Side-chain preferences of an antibody Fv against a DUF3303 domain-containing protein

The site on this DUF3303 domain-containing protein poses a problem of mixed chemistry. Its largely helical surface sets aromatic rings, leucines and methionines among acidic side chains, so a binder has to cover greasy patches without leaving a carboxylate cut off from water and short of a partner. The binder here is an antibody Fv. All structures and outcomes below come from computational prediction, and none has been tested in the laboratory.

Target sequence: MSLMDALFYWLQMKWVSSAHPDDEAARETLLFFAQILSEDHGLTSFEVSSMDAGKVHVTYLKFDGSSRTVWFDREAVEQLNREMFGSPDNGNDDSDEAEEEETV

Starting Fv: VH: QVQLVQSGAEVKKPGASVKVSCKASGYNILLGIINWMRQAPGQGLEWMGWISSIPLEIKYADKFQGRVTFTLDTSISTAYMELSRLRSDDTAVYYCARAHNIQRSLEYWGQGTLVTVSS VL: DVVMTQSPLSLPVTLGQPASISCRSSQSLVNKNGVNYLHWYLQKPGQSPQLLIYKASNRASGVPDRFSGSGSGTDFTLKISRVEAEDVGVYYCMQSINDTYTFGQGTKLEIK

Binder residues are marked HC for the heavy chain or LC for the light chain, and residues without a chain label belong to the target. Numbering is sequential along each chain and follows no antibody scheme.

In the starting model, CDR-H1 and CDR-H2 lie against mostly nonpolar residues, including Tyr9, Ala25, Phe33 and Met84. CDR-H3 meets the helix bearing Glu28 and Phe32, while CDR-L1 makes hydrogen bonds to Gln35 and Glu39. Each step is compared with the parent sequence, meaning the best design up to that point, and its changes are carried forward only if computed binding goes up.

The first step is HC Asn101→Ile / LC Tyr37→Asn, and computed binding goes down. In the parent sequence, HC Asn101 in CDR-H3 hydrogen bonds to Thr29 and rests against Phe32, while LC Tyr37 in CDR-L1 bonds to Gln35. Isoleucine has no polar side-chain group and asparagine lacks tyrosine's reach, so both bonds may be lost, but the variant cannot be placed reliably on the target.

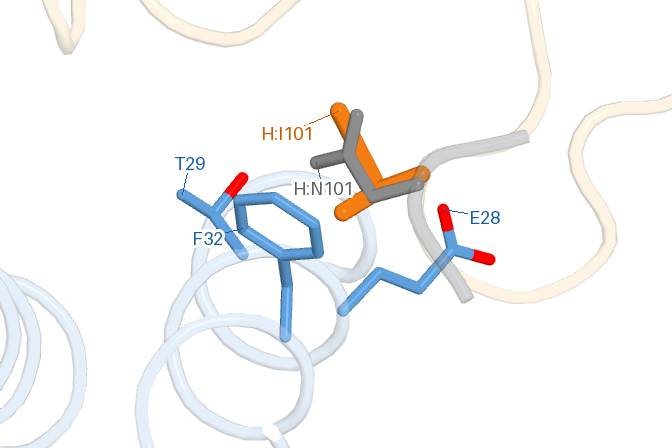
HC Asn101→Ile beside Glu28, Thr29 and Phe32, with the old side chain in gray, the new one in orange and target residues in blue. Dashes in these pictures mark polar contacts in a single prediction; some don't hold up in repeat predictions, and the text doesn't count them.

With HC His100→Asp / LC Lys32→Ser, computed binding falls. HC His100 in CDR-H3 lies against Glu28, and LC Lys32 in CDR-L1 touches Glu39 and bonds to its backbone. The variant's binding mode is uncertain, though adding a negative charge and removing a positive one plausibly suits these glutamates poorly.

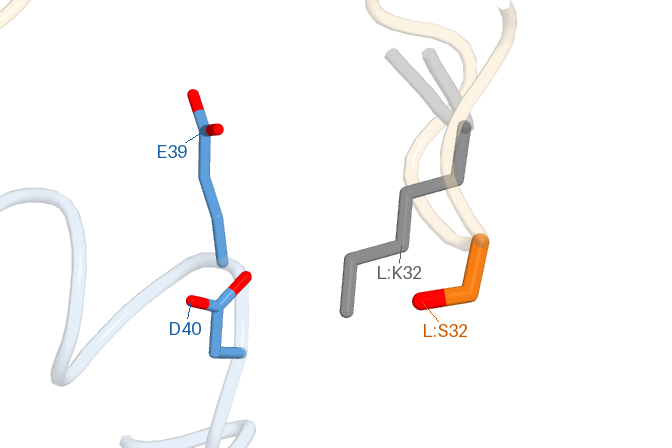
LC Lys32→Ser with the target's Glu39 and Asp40.

HC Leu30→Met raises computed binding by a large margin. This CDR-H1 leucine only grazes Leu80 and Met84, whereas methionine settles against Glu83 and Met84. Its longer, unbranched side chain probably reaches a surface that the forked leucine cannot fit closely. The variant becomes the parent sequence.

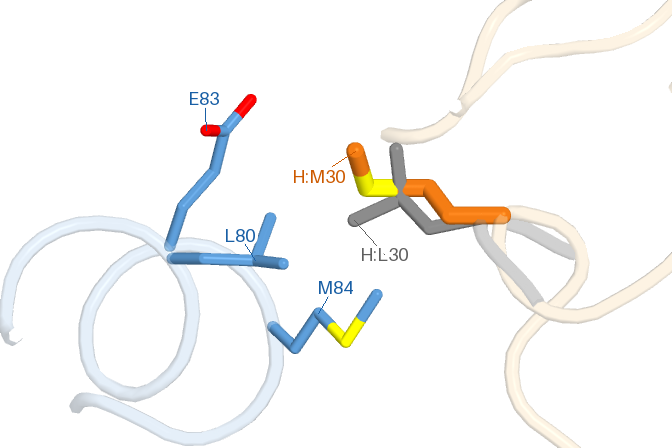
HC Leu30→Met near Leu80, Glu83 and Met84.

Next comes HC Ile54→Thr, and computed binding drops sharply. The isoleucine, in CDR-H2, sits against Tyr9 and Leu80, and without it no dependable complex emerges. Threonine keeps the branched shape but is smaller and carries a hydroxyl, which suggests that this patch needs nonpolar bulk.

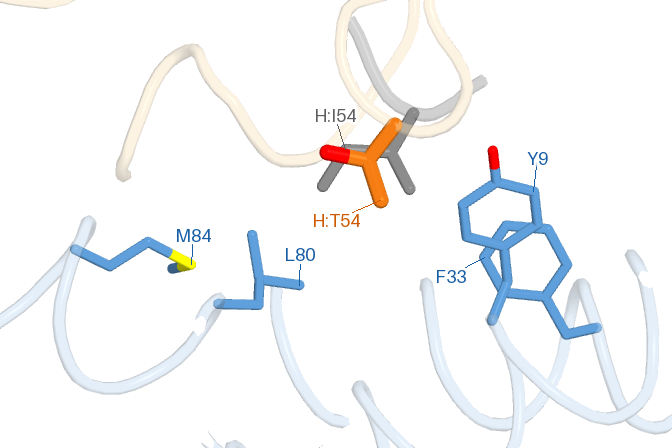
HC Ile54→Thr among Tyr9, Phe33, Leu80 and Met84.

Pairing HC Ile54→Trp / LC Asn33→His sends computed binding far down. Besides the isoleucine's contacts with Tyr9 and Leu80, this step puts at risk a hydrogen bond from LC Asn33 in CDR-L1 to Glu39. Tryptophan may be too large for its patch, or histidine may present its donor badly. The model is too uncertain to tell.

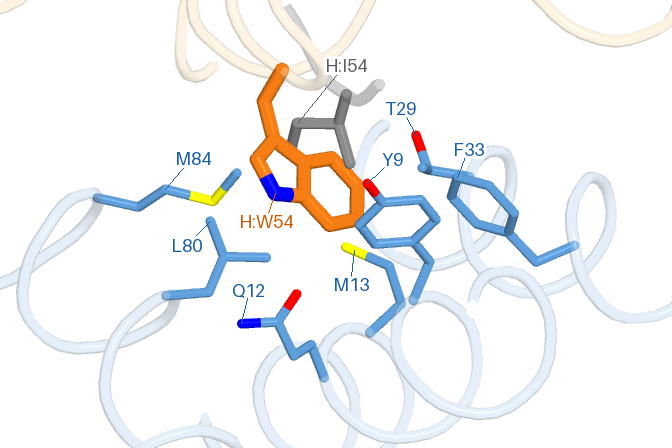
HC Ile54→Trp with surrounding target residues, including Tyr9, Met13, Phe33 and Leu80.

For HC Tyr27→Val / HC Ile54→Thr, computed binding goes down. In CDR-H1, the tyrosine leans on Ala25, which the shorter valine hardly reaches. The threonine touches Tyr9 and Phe33 in place of Tyr9 and Leu80, and HC Asn101 gains packing and a backbone hydrogen bond with Glu28. Reduced nonpolar coverage may account for the loss, but the contacts do not make clear why it is milder than with threonine alone.

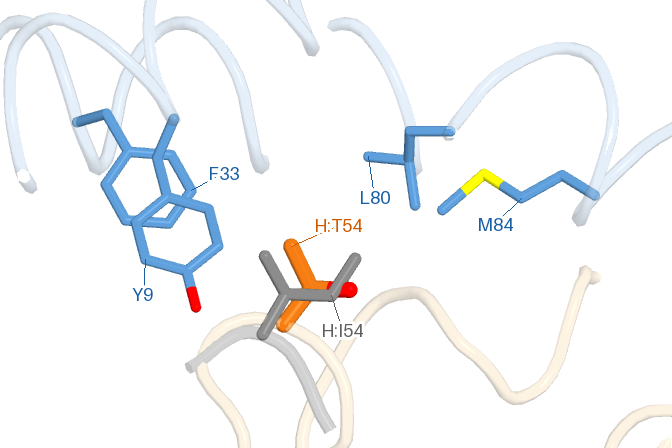
HC Ile54→Thr in the double variant, shown with Tyr9, Phe33, Leu80 and Met84.

HC Tyr27→Lys / HC Ile102→Val brings a steep fall in computed binding. The ring beside Ala25 gives way to a flexible, charged chain, and the CDR-H3 isoleucine that covers Leu31 and Phe32 loses a carbon. Either could thin the hydrophobic contact, although there is no trustworthy structure of the variant to inspect.

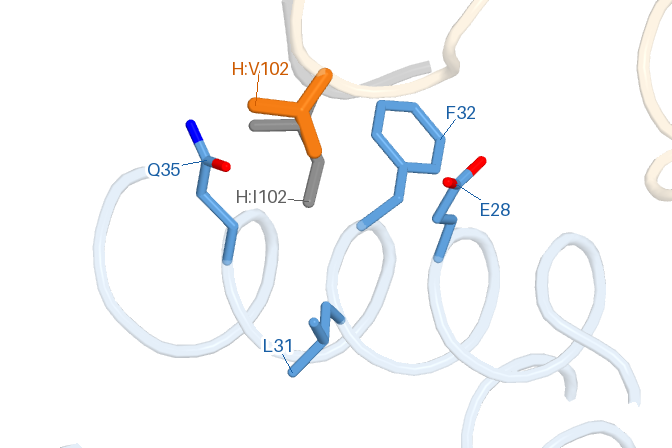
HC Ile102→Val facing Glu28, Leu31, Phe32 and Gln35.

After HC Pro55→Gly / HC Asn101→Gly, computed binding is much lower. The CDR-H2 proline fits against Met1, Tyr9 and Phe33, and the asparagine engages Thr29 and Phe32. Glycine offers no side chain to either patch and probably loosens both loops, consistent with the Fv finding no well-defined position.

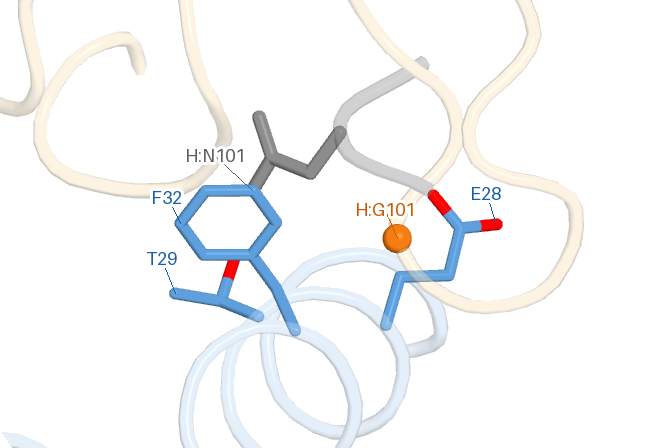
HC Asn101→Gly next to Glu28, Thr29 and Phe32.

The step HC Ile54→Ala / HC Asn101→Tyr lowers computed binding greatly. Alanine is probably too short to span Tyr9 and Leu80, while tyrosine puts a large ring where a small amide meets Thr29 and Phe32. A gap at one site and crowding at the other are both plausible, but the predicted placement is unreliable.

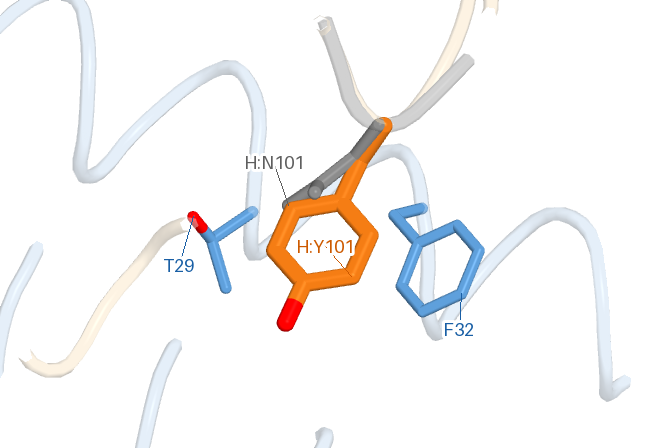
HC Asn101→Tyr near Thr29 and Phe32, with the variant laid onto the pose of the parent sequence.

With HC Asn101→Leu / HC Ile102→Leu, computed binding goes up. HC Leu101 gives up the hydrogen bond to Thr29 but lies along Glu28, Thr29 and Phe32, and its backbone bonds to Glu28. HC Leu102 covers Leu31 and Phe32 as the isoleucine does. Elsewhere, HC Met30 loses contact with Glu83, and HC Glu107 no longer sits close to the like-charged Glu28. Broader packing and less repulsion may explain the gain, which cannot be assigned to either leucine alone. Both join HC Met30 in the parent sequence.

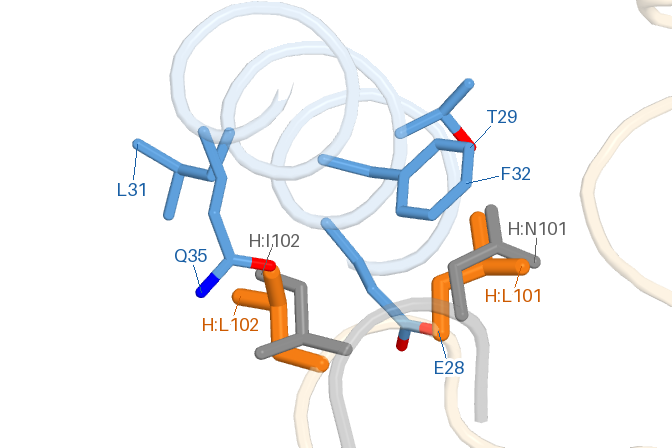
HC Asn101→Leu / HC Ile102→Leu along Glu28, Thr29, Leu31, Phe32 and Gln35.

LC Asn33→Asp takes computed binding down. The amide's hydrogen bond to Glu39 is replaced by a close approach of two carboxylates. Since the side chains are almost the same shape, repulsion and the missing donor are the likely causes. A new hydrogen bond from HC His100 to Glu28 does not make up the difference.

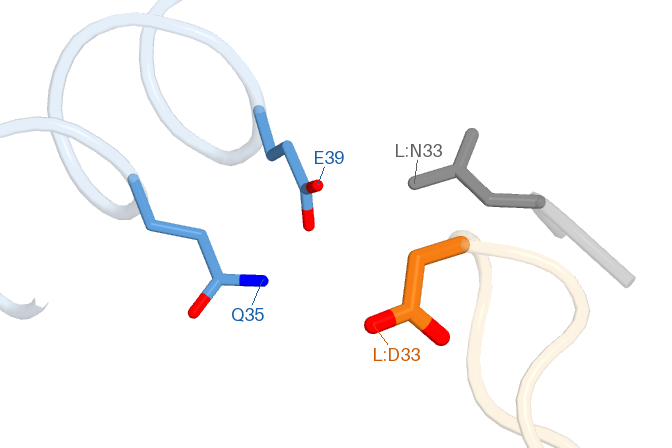
LC Asn33→Asp beside Gln35 and Glu39.

On changing HC Asn28→Thr, computed binding falls a long way. In the parent sequence, this CDR-H1 asparagine touches Met84 and hydrogen bonds to its backbone. Threonine merely brushes Asp23, Met84 and Phe85. Its hydroxyl sits closer to the main chain than the amide does and probably cannot bridge the distance.

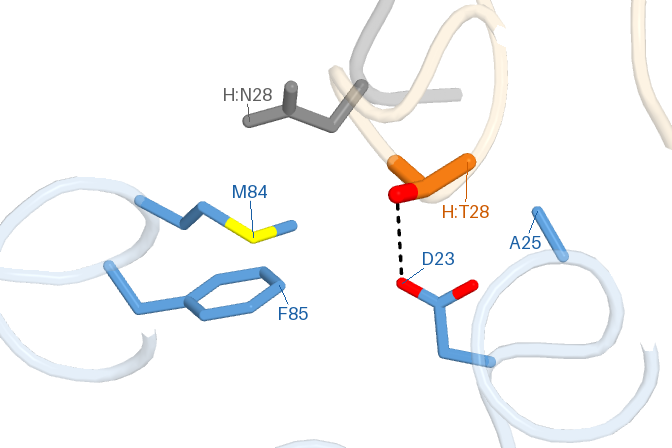
HC Asn28→Thr with Asp23, Ala25, Met84 and Phe85.

HC Asn28→Asp / HC Arg98→Tyr cuts computed binding severely. Aspartate, which cannot donate a hydrogen bond to the Met84 backbone, makes no lasting contact. In CDR-H3, the arginine's salt bridge to Glu28 is exchanged for a tyrosine that only skims Ala25. HC Met30 also leaves Met84, and HC Leu101 loses its hold on Glu28. New contacts appear from HC Pro55 to Phe32, HC His100 to Ala25 and HC Gln103 to Glu28, suggesting a shifted interface that fails to replace the original polar pairings.

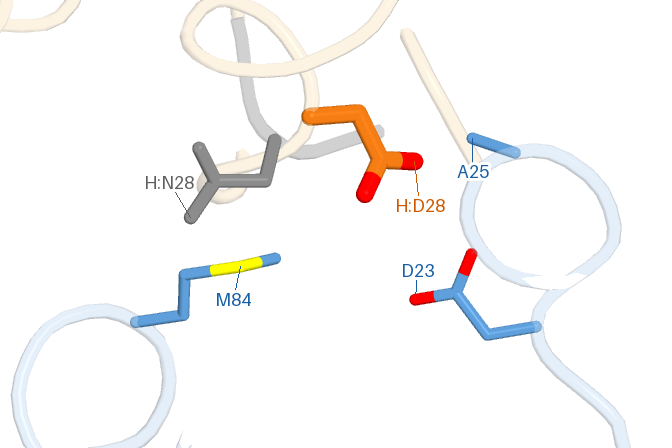
HC Asn28→Asp shown with Asp23, Ala25 and Met84.

For HC Asn28→His / HC Ala99→Ser, computed binding rises. Histidine preserves both the contact with Met84 and the bond to its backbone, and it also reaches Phe85. In CDR-H3, serine is as marginal a neighbor of Glu28 as alanine is. The contacts point toward the histidine, which combines a donor with a flat packing surface, but neither change is tried alone. Both enter the parent sequence.

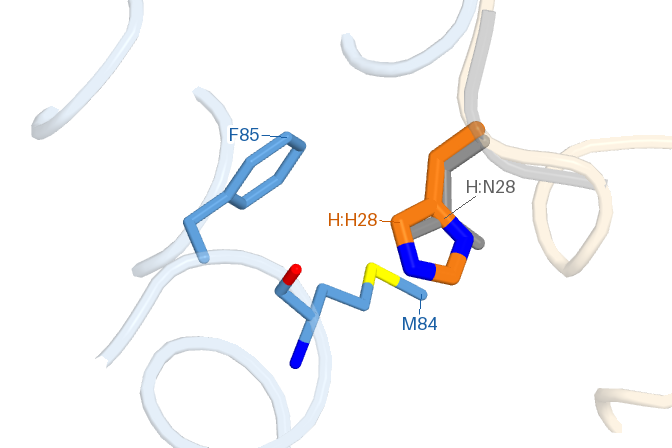
HC Asn28→His next to Met84 and Phe85.

Combining HC His100→Tyr / HC Leu102→Ile drives computed binding sharply down. Tyrosine keeps the contact with Glu28, spreads onto Glu24 and Ala25, and hydrogen bonds to Glu24. Isoleucine meets Leu31, Phe32 and Gln35 just as leucine does. Between them, however, HC Leu101 loses its backbone bond to Glu28 and its packing against Glu28 and Thr29. The changes seem to unseat their shared neighbor, at a cost greater than the added contacts repay.

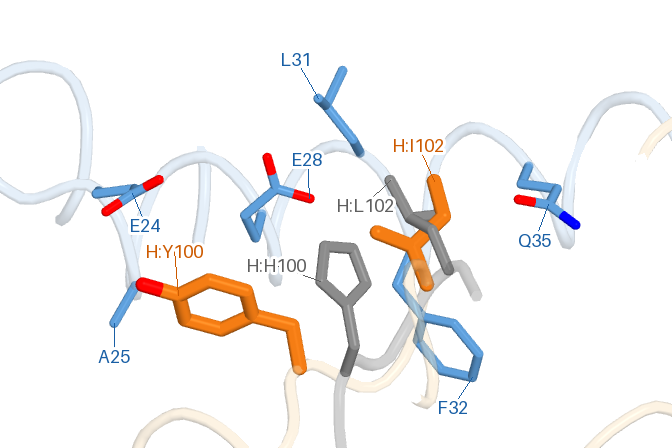
HC His100→Tyr / HC Leu102→Ile with Glu24, Ala25, Glu28, Leu31, Phe32 and Gln35.

HC Ser99→Arg / HC Leu101→Ile leaves computed binding far lower. Arginine finds no stable partner, although the serine it replaces is near Glu28. Isoleucine still touches Glu28, Thr29 and Phe32 but lacks the backbone hydrogen bond. HC His100 parts from Glu28 and HC Leu102 from Gln35, while LC Lys32 trades its bond to the Glu39 backbone for a salt bridge with Asp40. Arginine's bulk or isoleucine's branching near the main chain may distort CDR-H3.

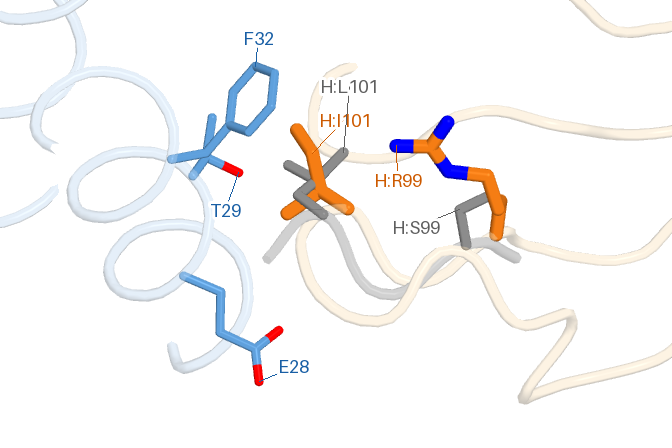
HC Ser99→Arg / HC Leu101→Ile near Glu28, Thr29 and Phe32.

With HC Leu31→Asn, computed binding plunges. This CDR-H1 leucine nestles among Met13, Ala25, Ala26, Thr29 and Met84, and the variant has no convincing bound arrangement. Asparagine is similar in size, so the likely problem is burying a polar amide in a mostly nonpolar hollow.

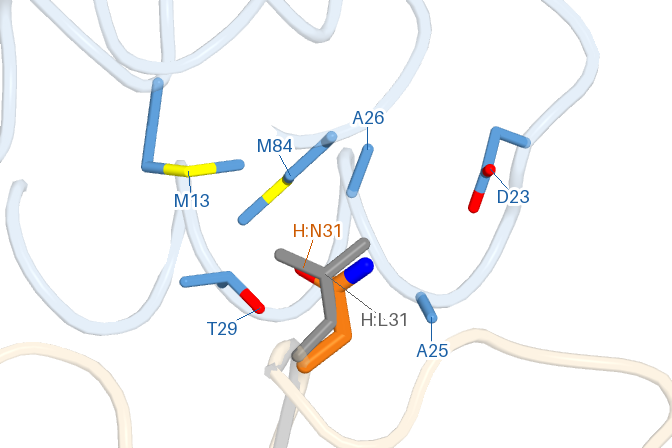
HC Leu31→Asn, laid onto the pose of the parent sequence, amid Met13, Asp23, Ala25, Ala26, Thr29 and Met84.

HC Tyr27→Phe / HC Pro55→Arg produces a large drop in computed binding. Phenylalanine retains the ring that meets Ala25, whereas arginine brings length and charge to the proline's place against Met1, Tyr9 and Phe33. Chemistry makes arginine the stronger suspect, but the complex is poorly defined and the two effects cannot be separated.

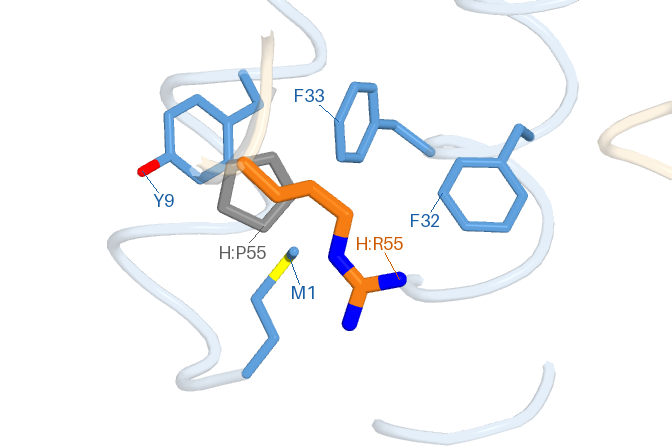
HC Pro55→Arg beside Met1, Tyr9, Phe32 and Phe33.

The best design overall carries HC Asn28→His / HC Leu30→Met / HC Ala99→Ser / HC Asn101→Leu / HC Ile102→Leu. Its computed binding is far above that of the starting Fv, and its interface is predicted with confidence.

Final Fv: VH: QVQLVQSGAEVKKPGASVKVSCKASGYHIMLGIINWMRQAPGQGLEWMGWISSIPLEIKYADKFQGRVTFTLDTSISTAYMELSRLRSDDTAVYYCARSHLLQRSLEYWGQGTLVTVSS VL: DVVMTQSPLSLPVTLGQPASISCRSSQSLVNKNGVNYLHWYLQKPGQSPQLLIYKASNRASGVPDRFSGSGSGTDFTLKISRVEAEDVGVYYCMQSINDTYTFGQGTKLEIK

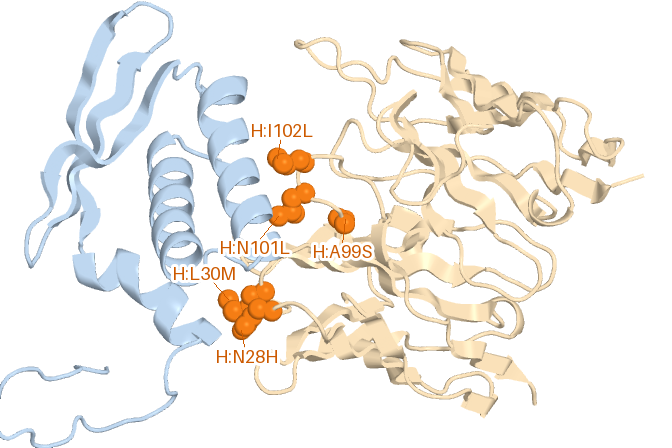
The whole final complex, with the target in pale blue, the binder in pale orange and the side chains that differ from the start as orange spheres.

Against this target, the predictions favor a closely fitted nonpolar core supplied by the heavy chain. The clearest cases are HC Leu31, in the hollow around Met13 and Ala26, and HC Ile54, against Tyr9, Phe33 and Leu80. Methionine is strongly preferred to leucine at HC position 30, even though it is not among the final model's main contacts. On the weaker evidence of paired changes, the predictions also favor HC Pro55 by the aromatic patch and leucines at HC positions 101 and 102 over Phe32, with the backbone of HC Leu101 bonded to Glu28.

Around that core, the preferred side chains are hydrogen bond donors and positive charges. HC position 28 does best with a donor that reaches the Met84 backbone, as asparagine and histidine do, and LC position 33 favors a neutral amide over an acid beside Glu39. HC Arg98 and HC His100 at Glu28, and LC Lys32 at Glu39, appear worth keeping, though none is changed alone. The predictions argue against acids facing the glutamates, polar or undersized residues in the nonpolar core, and CDR-H3 changes that add contacts while loosening the loop's grip on Glu28.